Interviewer: Which surface of the target does this nanobody cover?

Designer: It covers a patch of strands and adjoining loops on a lipoyl-binding domain-containing protein from Pseudomonadota, where charged side chains lie beside hydrophobic ones. Every structure and binding effect discussed here is computed, and none is measured.

Interviewer: The target sequence is: MSEIRIPEDCWDDDSEGAISTWYFDDGDKVESGDVVCEVMNEKVSTEITAPASGLLKIAVPAETPVKKGAVIASVSS

The starting nanobody is: EVQLLESGGGLVQPGGSLRLSCAASGFTFSDYKMYWVRQAPGKGPEWVSTIFSDYGDTYYADSVKGRFTISRDNSKNTLYLQMNSLRAEDTAVYYCAKLLEGSSGLGRGYRGQGTLVTVSS

Co-folded model of the target and the binder:
């Protein structure tokens, strides 16, 4: 099982952002490097990629505030 | 129709504990992952915890990890949140929630009326 986190360097301050959309559903197979969601704060929009191949499990729903470094999903094989 | 009914909130002192319940009906509860979300006065909604339909997969916001435990009883169609070591910042209305089929966000989901938790000395 590999965690998907918002990278600490997604934006340059300590502000919260949000997941604007998930491109996959729970149980979907993703490949390493697939873009699984988009996160944004007031300045920056960043695509988050899967760190491994496997089945996606989404923990944090879209349209909810998130901090950099937060676990938002996992991939299990 | 989908119905979610939260209960178990109340007034508690810092360091105290409460157990919230959410009675679910109108859908096959055991097939769906479920959420706890809270909304403090004057703030937007905050994700608290997620439990998947398969047992053992749980996730927590960093602000509650180690203090809160999400669980479910599929035979009773009930979702729970055990809240320990409560702090003033945990004061909020707590909602259980389910996403609308095909949606990834809570904006188009279902939630109950909420149950108020007040943590104050």
């Amino acid at each position: 099982m590999s965690e998907i986190r918002i990278p600490e360097d997604c934006w340059d301050d300590d502000s919260e952002g949000a997941i604007s959309t998930w491109y996959f559903d729970d149980g979907d197979k993703v490949e390493s490097g697939d873009v699984v969601c988009e996160v944004m704060n007031e300045k920056v929009s960043t695509e988050i990629t899967a760190p491994a191949s496997g089945l996606l499990k989404i923990a944090v729903p879209a349209e909810t505030p998130v901090k950099k470094g937060a676990v938002i999903a996992s991939v299990s094989s | 129709e989908v119905q979610l009914l939260e209960s178990g909130g109340g007034l508690v002192q810092p360091g105290g504990s409460l157990r919230l319940s959410c009675a679910a009906s109108g859908f096959t509860f055991s097939d769906y992952k479920m959420y706890w979300v809270r909304q403090a006065p004057g703030k937007g909604p905050e994700w608290v915890s997620t439990i998947f339909s398969d047992y053992g997969d749980t996730y927590y916001a960093d602000s509650v990890k180690g203090r809160f435990t999400i669980s479910r009883d599929n035979s009773k169609n009930t979702l729970y949140l055990q809240m320990n070591s409560l702090r003033a910042e945990d004061t909020a209305v707590y909602y259980c929630a389910k996403l609308l089929e095909g949606s990834s966000g809570l904006g188009r989901g279902y939630r109950g009326q909420g149950t108020l938790v007040t943590v104050s000395s």

Numbering runs sequentially along each chain, with no antibody scheme. What does the binder mutation Y55->D do in CDR2?

Designer: Y55 has no lasting contact with the target. The mutation is predicted to be helpful, and this mutant becomes the baseline, the design that a new mutant is made from and compared with. D55 forms a salt bridge with target K57, which probably outweighs the lost packing of binder Y59 against target S74.

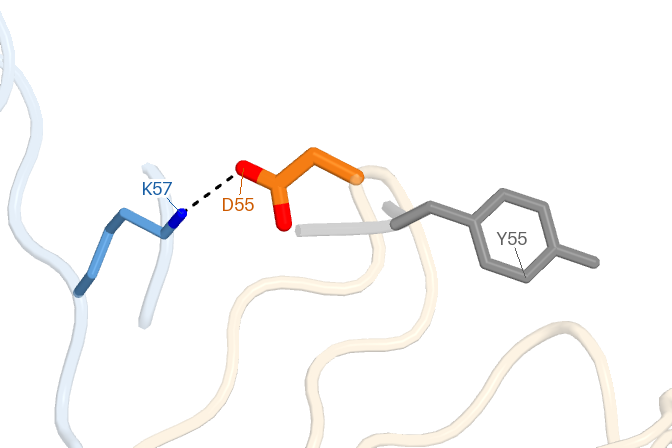
Y55->D beside target K57, with the old side chain gray, the new one orange and target residues blue. Throughout, dashed lines are the polar contacts of just the one model drawn; the discussion ignores those that don't recur across predictions.

Interviewer: What about Y35->A + R108->Y?

Designer: In CDR1, Y35 rests against target P61, while R108 in CDR3 only grazes target E63. The mutant scores far below the baseline and has no reliable binding arrangement. Aromatic rings stack well on proline, so losing the ring at 35 may be responsible, but the pair leaves that open.

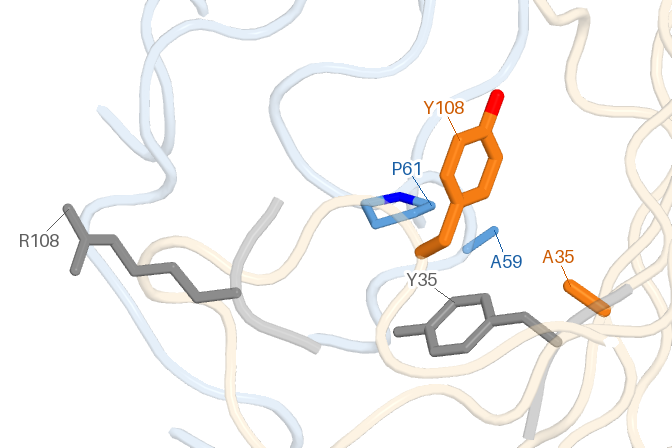
Y35->A + R108->Y with target A59 and P61.

Interviewer: And F52->V, in CDR2?

Designer: F52 lies against target D26, K57 and I58. Valine is predicted to be very harmful, and the nanobody can no longer be placed with confidence. A short, branched side chain probably cannot span the surface that the ring covers.

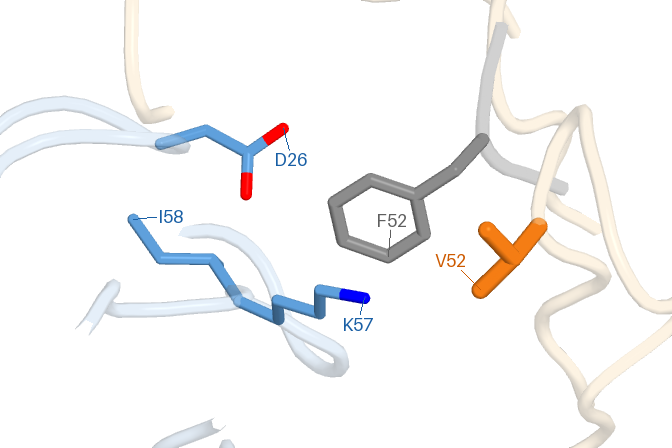
F52->V with target D26, K57 and I58.

Interviewer: E101->K reverses a charge in CDR3. What follows?

Designer: E101 has no stable partner on the target. The reversal is expected to reduce affinity. Lysine finds no partner either, and the only gain is binder K33 packing against target D26, so the contacts do not explain the result.

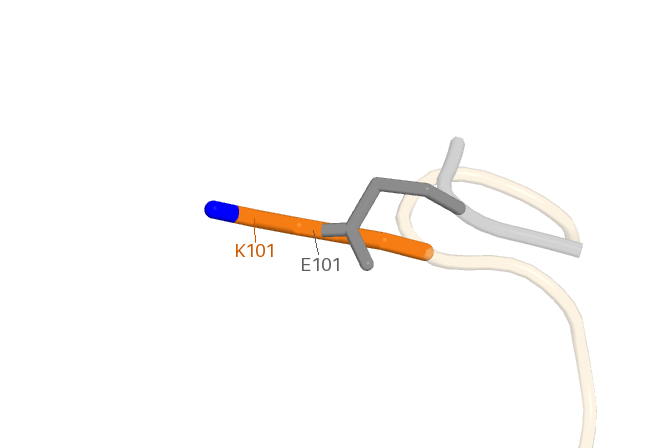
E101->K, with no target residue near enough to be drawn.

Interviewer: How does K33->I fare in CDR1?

Designer: K33 makes a salt bridge with target D26 and a hydrogen bond to the backbone of target I58. With isoleucine the modelled interface deteriorates sharply, leaving no dependable pose. A pure hydrocarbon can make neither interaction, which suggests that this spot needs a polar group.

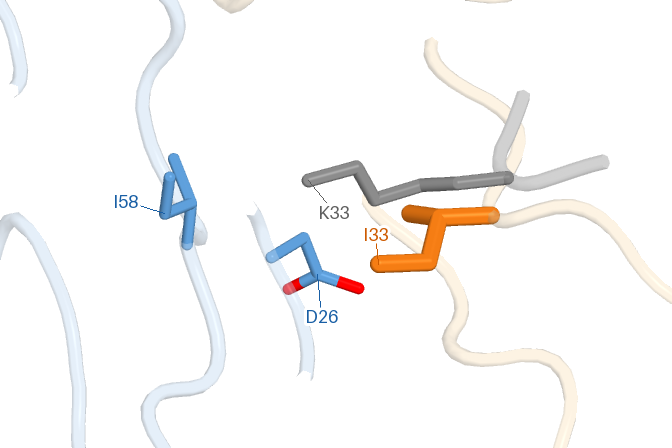
K33->I with target D26 and I58.

Interviewer: What happens with D57->R + L99->Y?

Designer: D57 in CDR2 packs against target K57 and forms a salt bridge with it, and L99 in CDR3 just brushes target P61. The pair is predicted to be strongly deleterious, and the nanobody's position on the target is uncertain. Arginine may repel the lysine, or tyrosine may crowd the proline, but their effects cannot be separated.

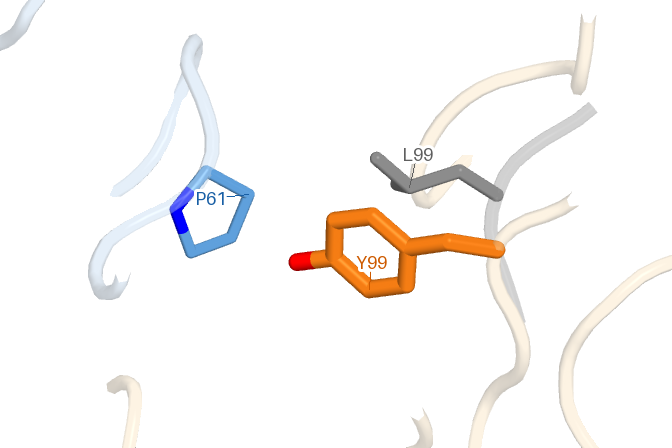
L99->Y near target P61, with the mutant laid onto the earlier design's pose.

Interviewer: And the CDR3 neighbours, S104->A + G105->R?

Designer: S104 touches target W22 and shares a backbone hydrogen bond with target A62, while G105 skims target A62 and E63. This mutant scores below the baseline. Yet A104 keeps the serine's contacts and adds target I58, and R105 forms a salt bridge with target E63. The contacts offer no explanation, though the loop may depend on the flexibility of glycine.

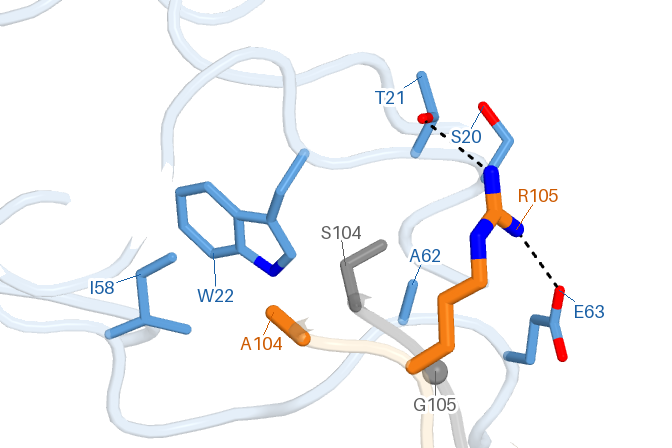
S104->A + G105->R with target residues including W22, I58, A62 and E63.

Interviewer: T50->V swaps a hydroxyl for a methyl in CDR2. Does that matter?

Designer: T50 sits against target A59 and hydrogen-bonds to its backbone. The swap is predicted to be harmful. Valine keeps the packing but loses the bond, although binder Y35 now bonds to that backbone and binder K33 packs against target D26. Since threonine and valine are nearly the same shape, the hydroxyl is the likely difference.

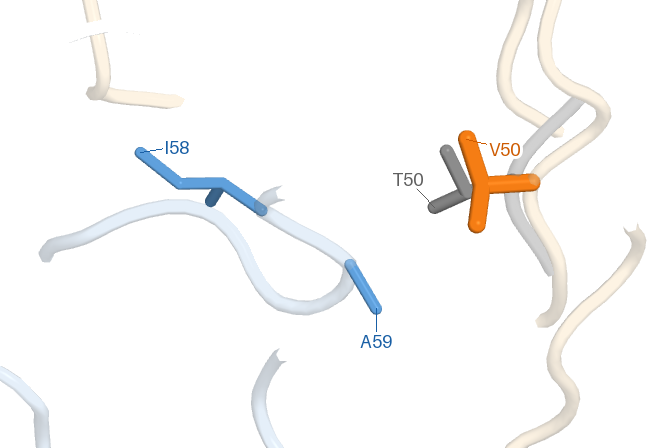
T50->V with target I58 and A59.

Interviewer: How about F52->N + D57->Y, both in CDR2?

Designer: F52 covers target D26, K57 and I58, and D57 pairs with the charge of that same lysine. The mutant scores far below the baseline, with no trustworthy pose from which to read new contacts. It gives up a broad ring contact and a salt bridge together, and either loss could contribute.

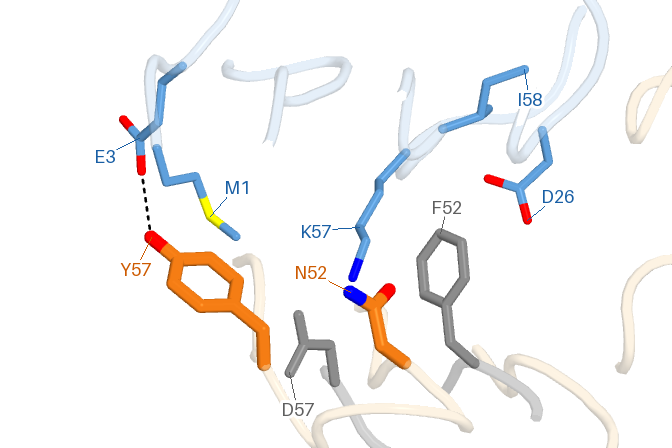
F52->N + D57->Y with target residues including D26, K57 and I58.

Interviewer: What does the combination T50->V + R108->H give?

Designer: In the baseline, T50 has its packing and hydrogen bond at target A59, and R108 lightly touches target E63. The modelled interface deteriorates. V50 again only packs, and H108 makes no sustained contact. Binder Y59 regains its packing against target S74, but binder F52 loses target I58, and binder K65 approaches the similarly charged target R5. Given the result for valine alone, the missing hydroxyl may be enough to account for the decline.

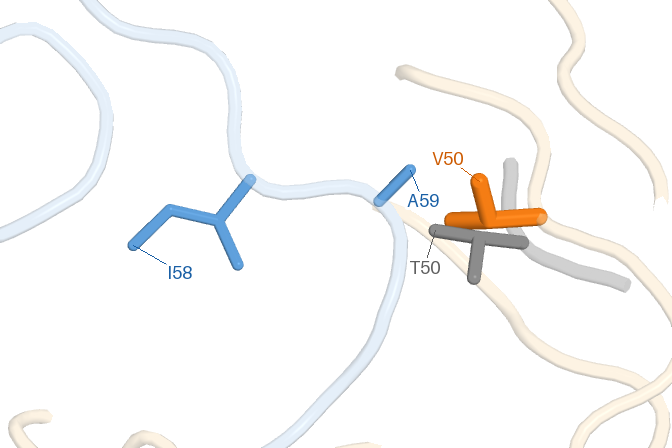
T50->V, from the double mutant, with target I58 and A59.

Interviewer: What comes of K33->S + L106->I?

Designer: K33 bonds to target D26 and the I58 backbone. In CDR3, L106 lies against target P61 and T64 and shares a backbone hydrogen bond with target A62. The pair is expected to enhance affinity, so both mutations join Y55->D in the baseline. S33 hydrogen-bonds to target D26, and I106 keeps only the proline contact. Binder Y35 now bonds to the backbone of target I58, and binder D54 packs against target K57, while binder D55 and D57 lose their salt bridges to it. Perhaps serine satisfies the aspartate while leaving room for the tyrosine, but neither mutation can be credited alone.

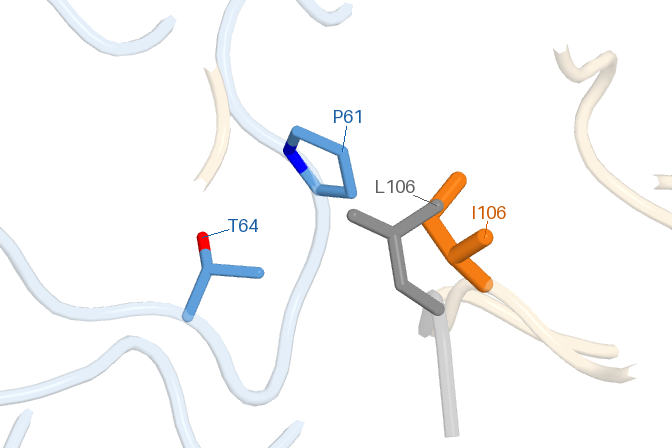
L106->I with target P61 and T64.

Interviewer: What does Y35->E do in that setting?

Designer: Y35 has its ring against target P61 and its hydrogen bond to target I58. Glutamate is predicted to be severely deleterious, and no convincing bound arrangement emerges. It removes the ring and probably places a negative charge in a partly buried spot, not far from the acidic target D26.

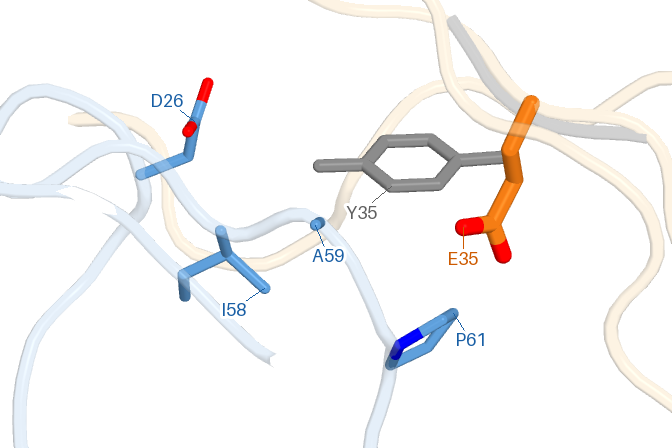
Y35->E with target D26, I58, A59 and P61, with the mutant laid onto the earlier design's pose.

Interviewer: And S33->V?

Designer: S33 hydrogen-bonds to target D26. Valine is expected to reduce affinity greatly. It touches the aspartate but cannot bond to it, and at target K57, binder D57 recovers its salt bridge while binder D54 loses its packing. As with isoleucine here, the likely cost is covering a carboxylate without giving it a polar partner, which lysine and serine both supply.

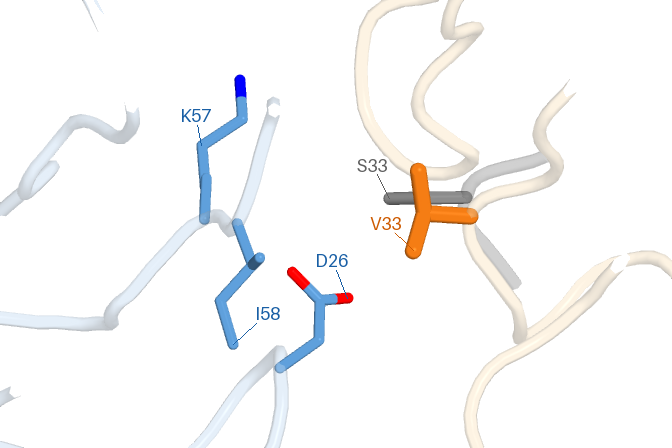
S33->V with target D26, K57 and I58.

Interviewer: Back in CDR3, how does E101->H compare?

Designer: In this baseline, E101 just reaches target D25. The mutant scores below it, even though H101 packs against that aspartate and hydrogen-bonds to it. Elsewhere, the binder's framework residue W47 loses both its hydrogen bond and its packing at target A59, and binder D54 no longer packs against target K57. Those losses may outweigh the local gain.

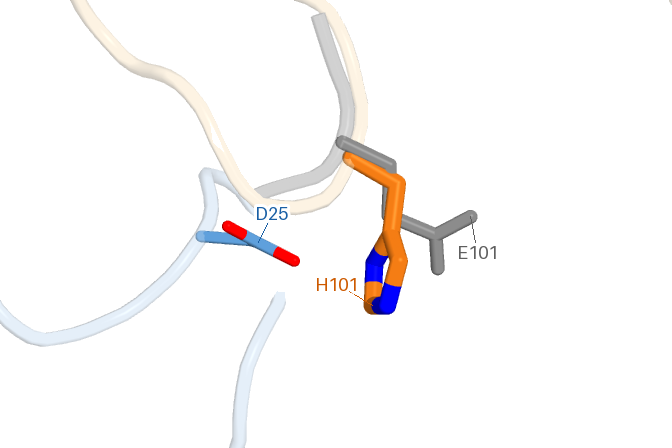
E101->H with target D25.

Interviewer: What is the effect of F52->Q?

Designer: F52 now spans target K57, I58 and A59. The modelled interface deteriorates badly. Glutamine still touches the lysine and adds a hydrogen bond to the backbone of target I58, but binder Y35 loses its own bond there, and binder W47 loses its hold on target A59. Together with the valine result, this suggests that the broad ring both covers the surface and helps to seat nearby residues.

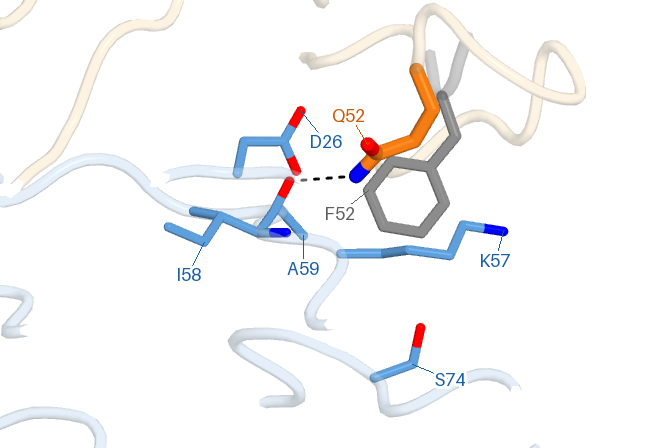
F52->Q with target residues including K57, I58 and A59.

Interviewer: And E101->N?

Designer: E101 has only that glancing contact with target D25, one acid beside another. Removing the charge is predicted to be harmful. Asparagine touches the aspartate just as lightly, while the backbones of binder W47 and I106 gain hydrogen bonds to target T64 and A62, respectively. Lysine, histidine and asparagine all fall short of glutamate, for a reason its contacts do not reveal.

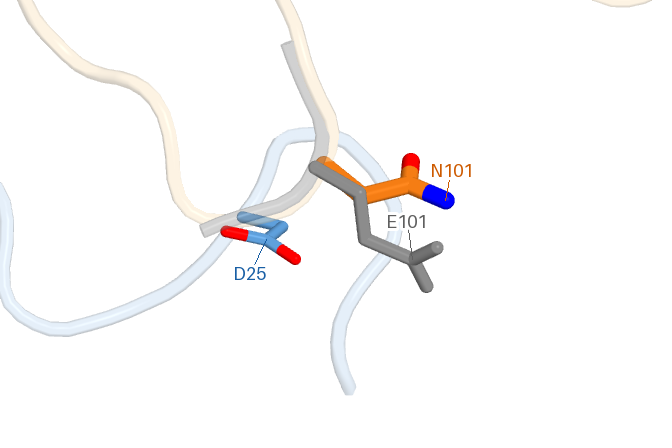
E101->N with target D25.

Interviewer: What about I106->R + G109->L, both in CDR3?

Designer: I106 rests on target P61, and G109 has no regular contact. The modelled interface improves, and both mutations enter the baseline. R106 lies along target W22, Y23, F24 and D25, forming a salt bridge with the aspartate, while L109 takes over the proline. Binder D54 and D55 gain salt bridges with target K57, and binder Y59 bonds to target E3. In exchange, binder Y35 leaves target P61 and binder S104 leaves target W22. The two mutations may cooperate, with leucine covering the hydrophobic spot that arginine vacates, but their separate shares are unknown.

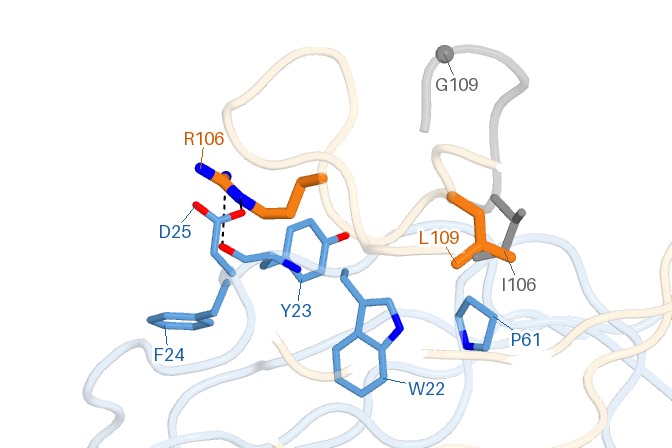
I106->R + G109->L with target W22, Y23, F24, D25 and P61, with the old binder laid onto the new pose.

Interviewer: How does R106->L + R108->S turn out?

Designer: R106 covers target W22 through D25, and R108 now packs against target E63, each with a salt bridge. The pair is predicted to be about neutral, so the baseline stays. L106 touches target T21 and shares a backbone hydrogen bond with target W22, while S108 only grazes target A62 and E63. Binder Y35 returns to target P61, and binder E101 no longer presses against the like-charged target D25. These changes may offset the two lost salt bridges.

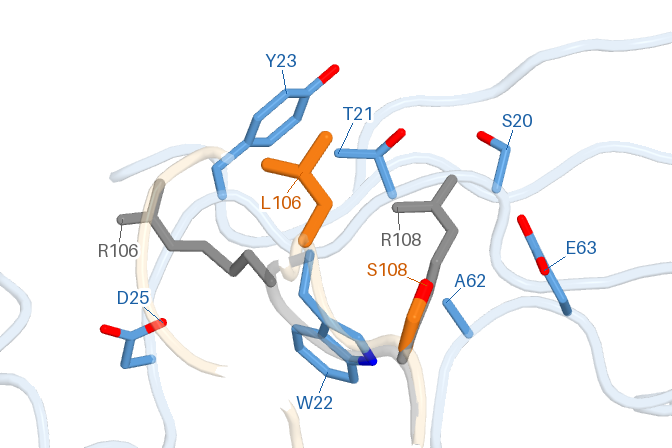
R106->L + R108->S with target residues including T21, W22, D25, A62 and E63.

Interviewer: Which design ranks highest overall?

Designer: The one carrying K33->S + Y55->D + L106->R + G109->L. It scores far above the starting nanobody, and its interface is predicted with confidence.

Its sequence is: EVQLLESGGGLVQPGGSLRLSCAASGFTFSDYSMYWVRQAPGKGPEWVSTIFSDDGDTYYADSVKGRFTISRDNSKNTLYLQMNSLRAEDTAVYYCAKLLEGSSGRGRLYRGQGTLVTVSS

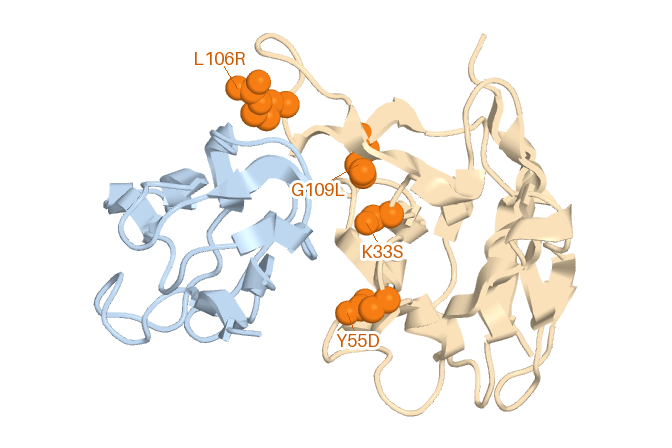
The whole final complex, with the target pale blue, the binder pale orange and the side chains that differ from the start as orange spheres.

Interviewer: So what does this target want from a binder?

Designer: The predictions favor a binder centred on target K57 through P61, combining hydrophobic cover with hydrogen bonds to the exposed backbone. On the binder, that means an aromatic ring at 52, tyrosine at 35 and a hydroxyl at 50, with W47, L99 and L109 gathered around the target's proline. Binder position 33 needs a polar partner for target D26, such as serine.

Around that centre, the top design matches charges, with acidic residues at binder 54 and 55 facing target K57, and arginines at binder 106 and 108 facing target D25 and E63, though those arginines can be replaced together at little predicted cost. The predictions argue against a hydrophobic side chain at binder 33, removing the rings at 35 and 52 or the hydroxyl at 50, and replacing E101. They also suggest that a new contact at the edge is worth little if the central ones are lost along the way.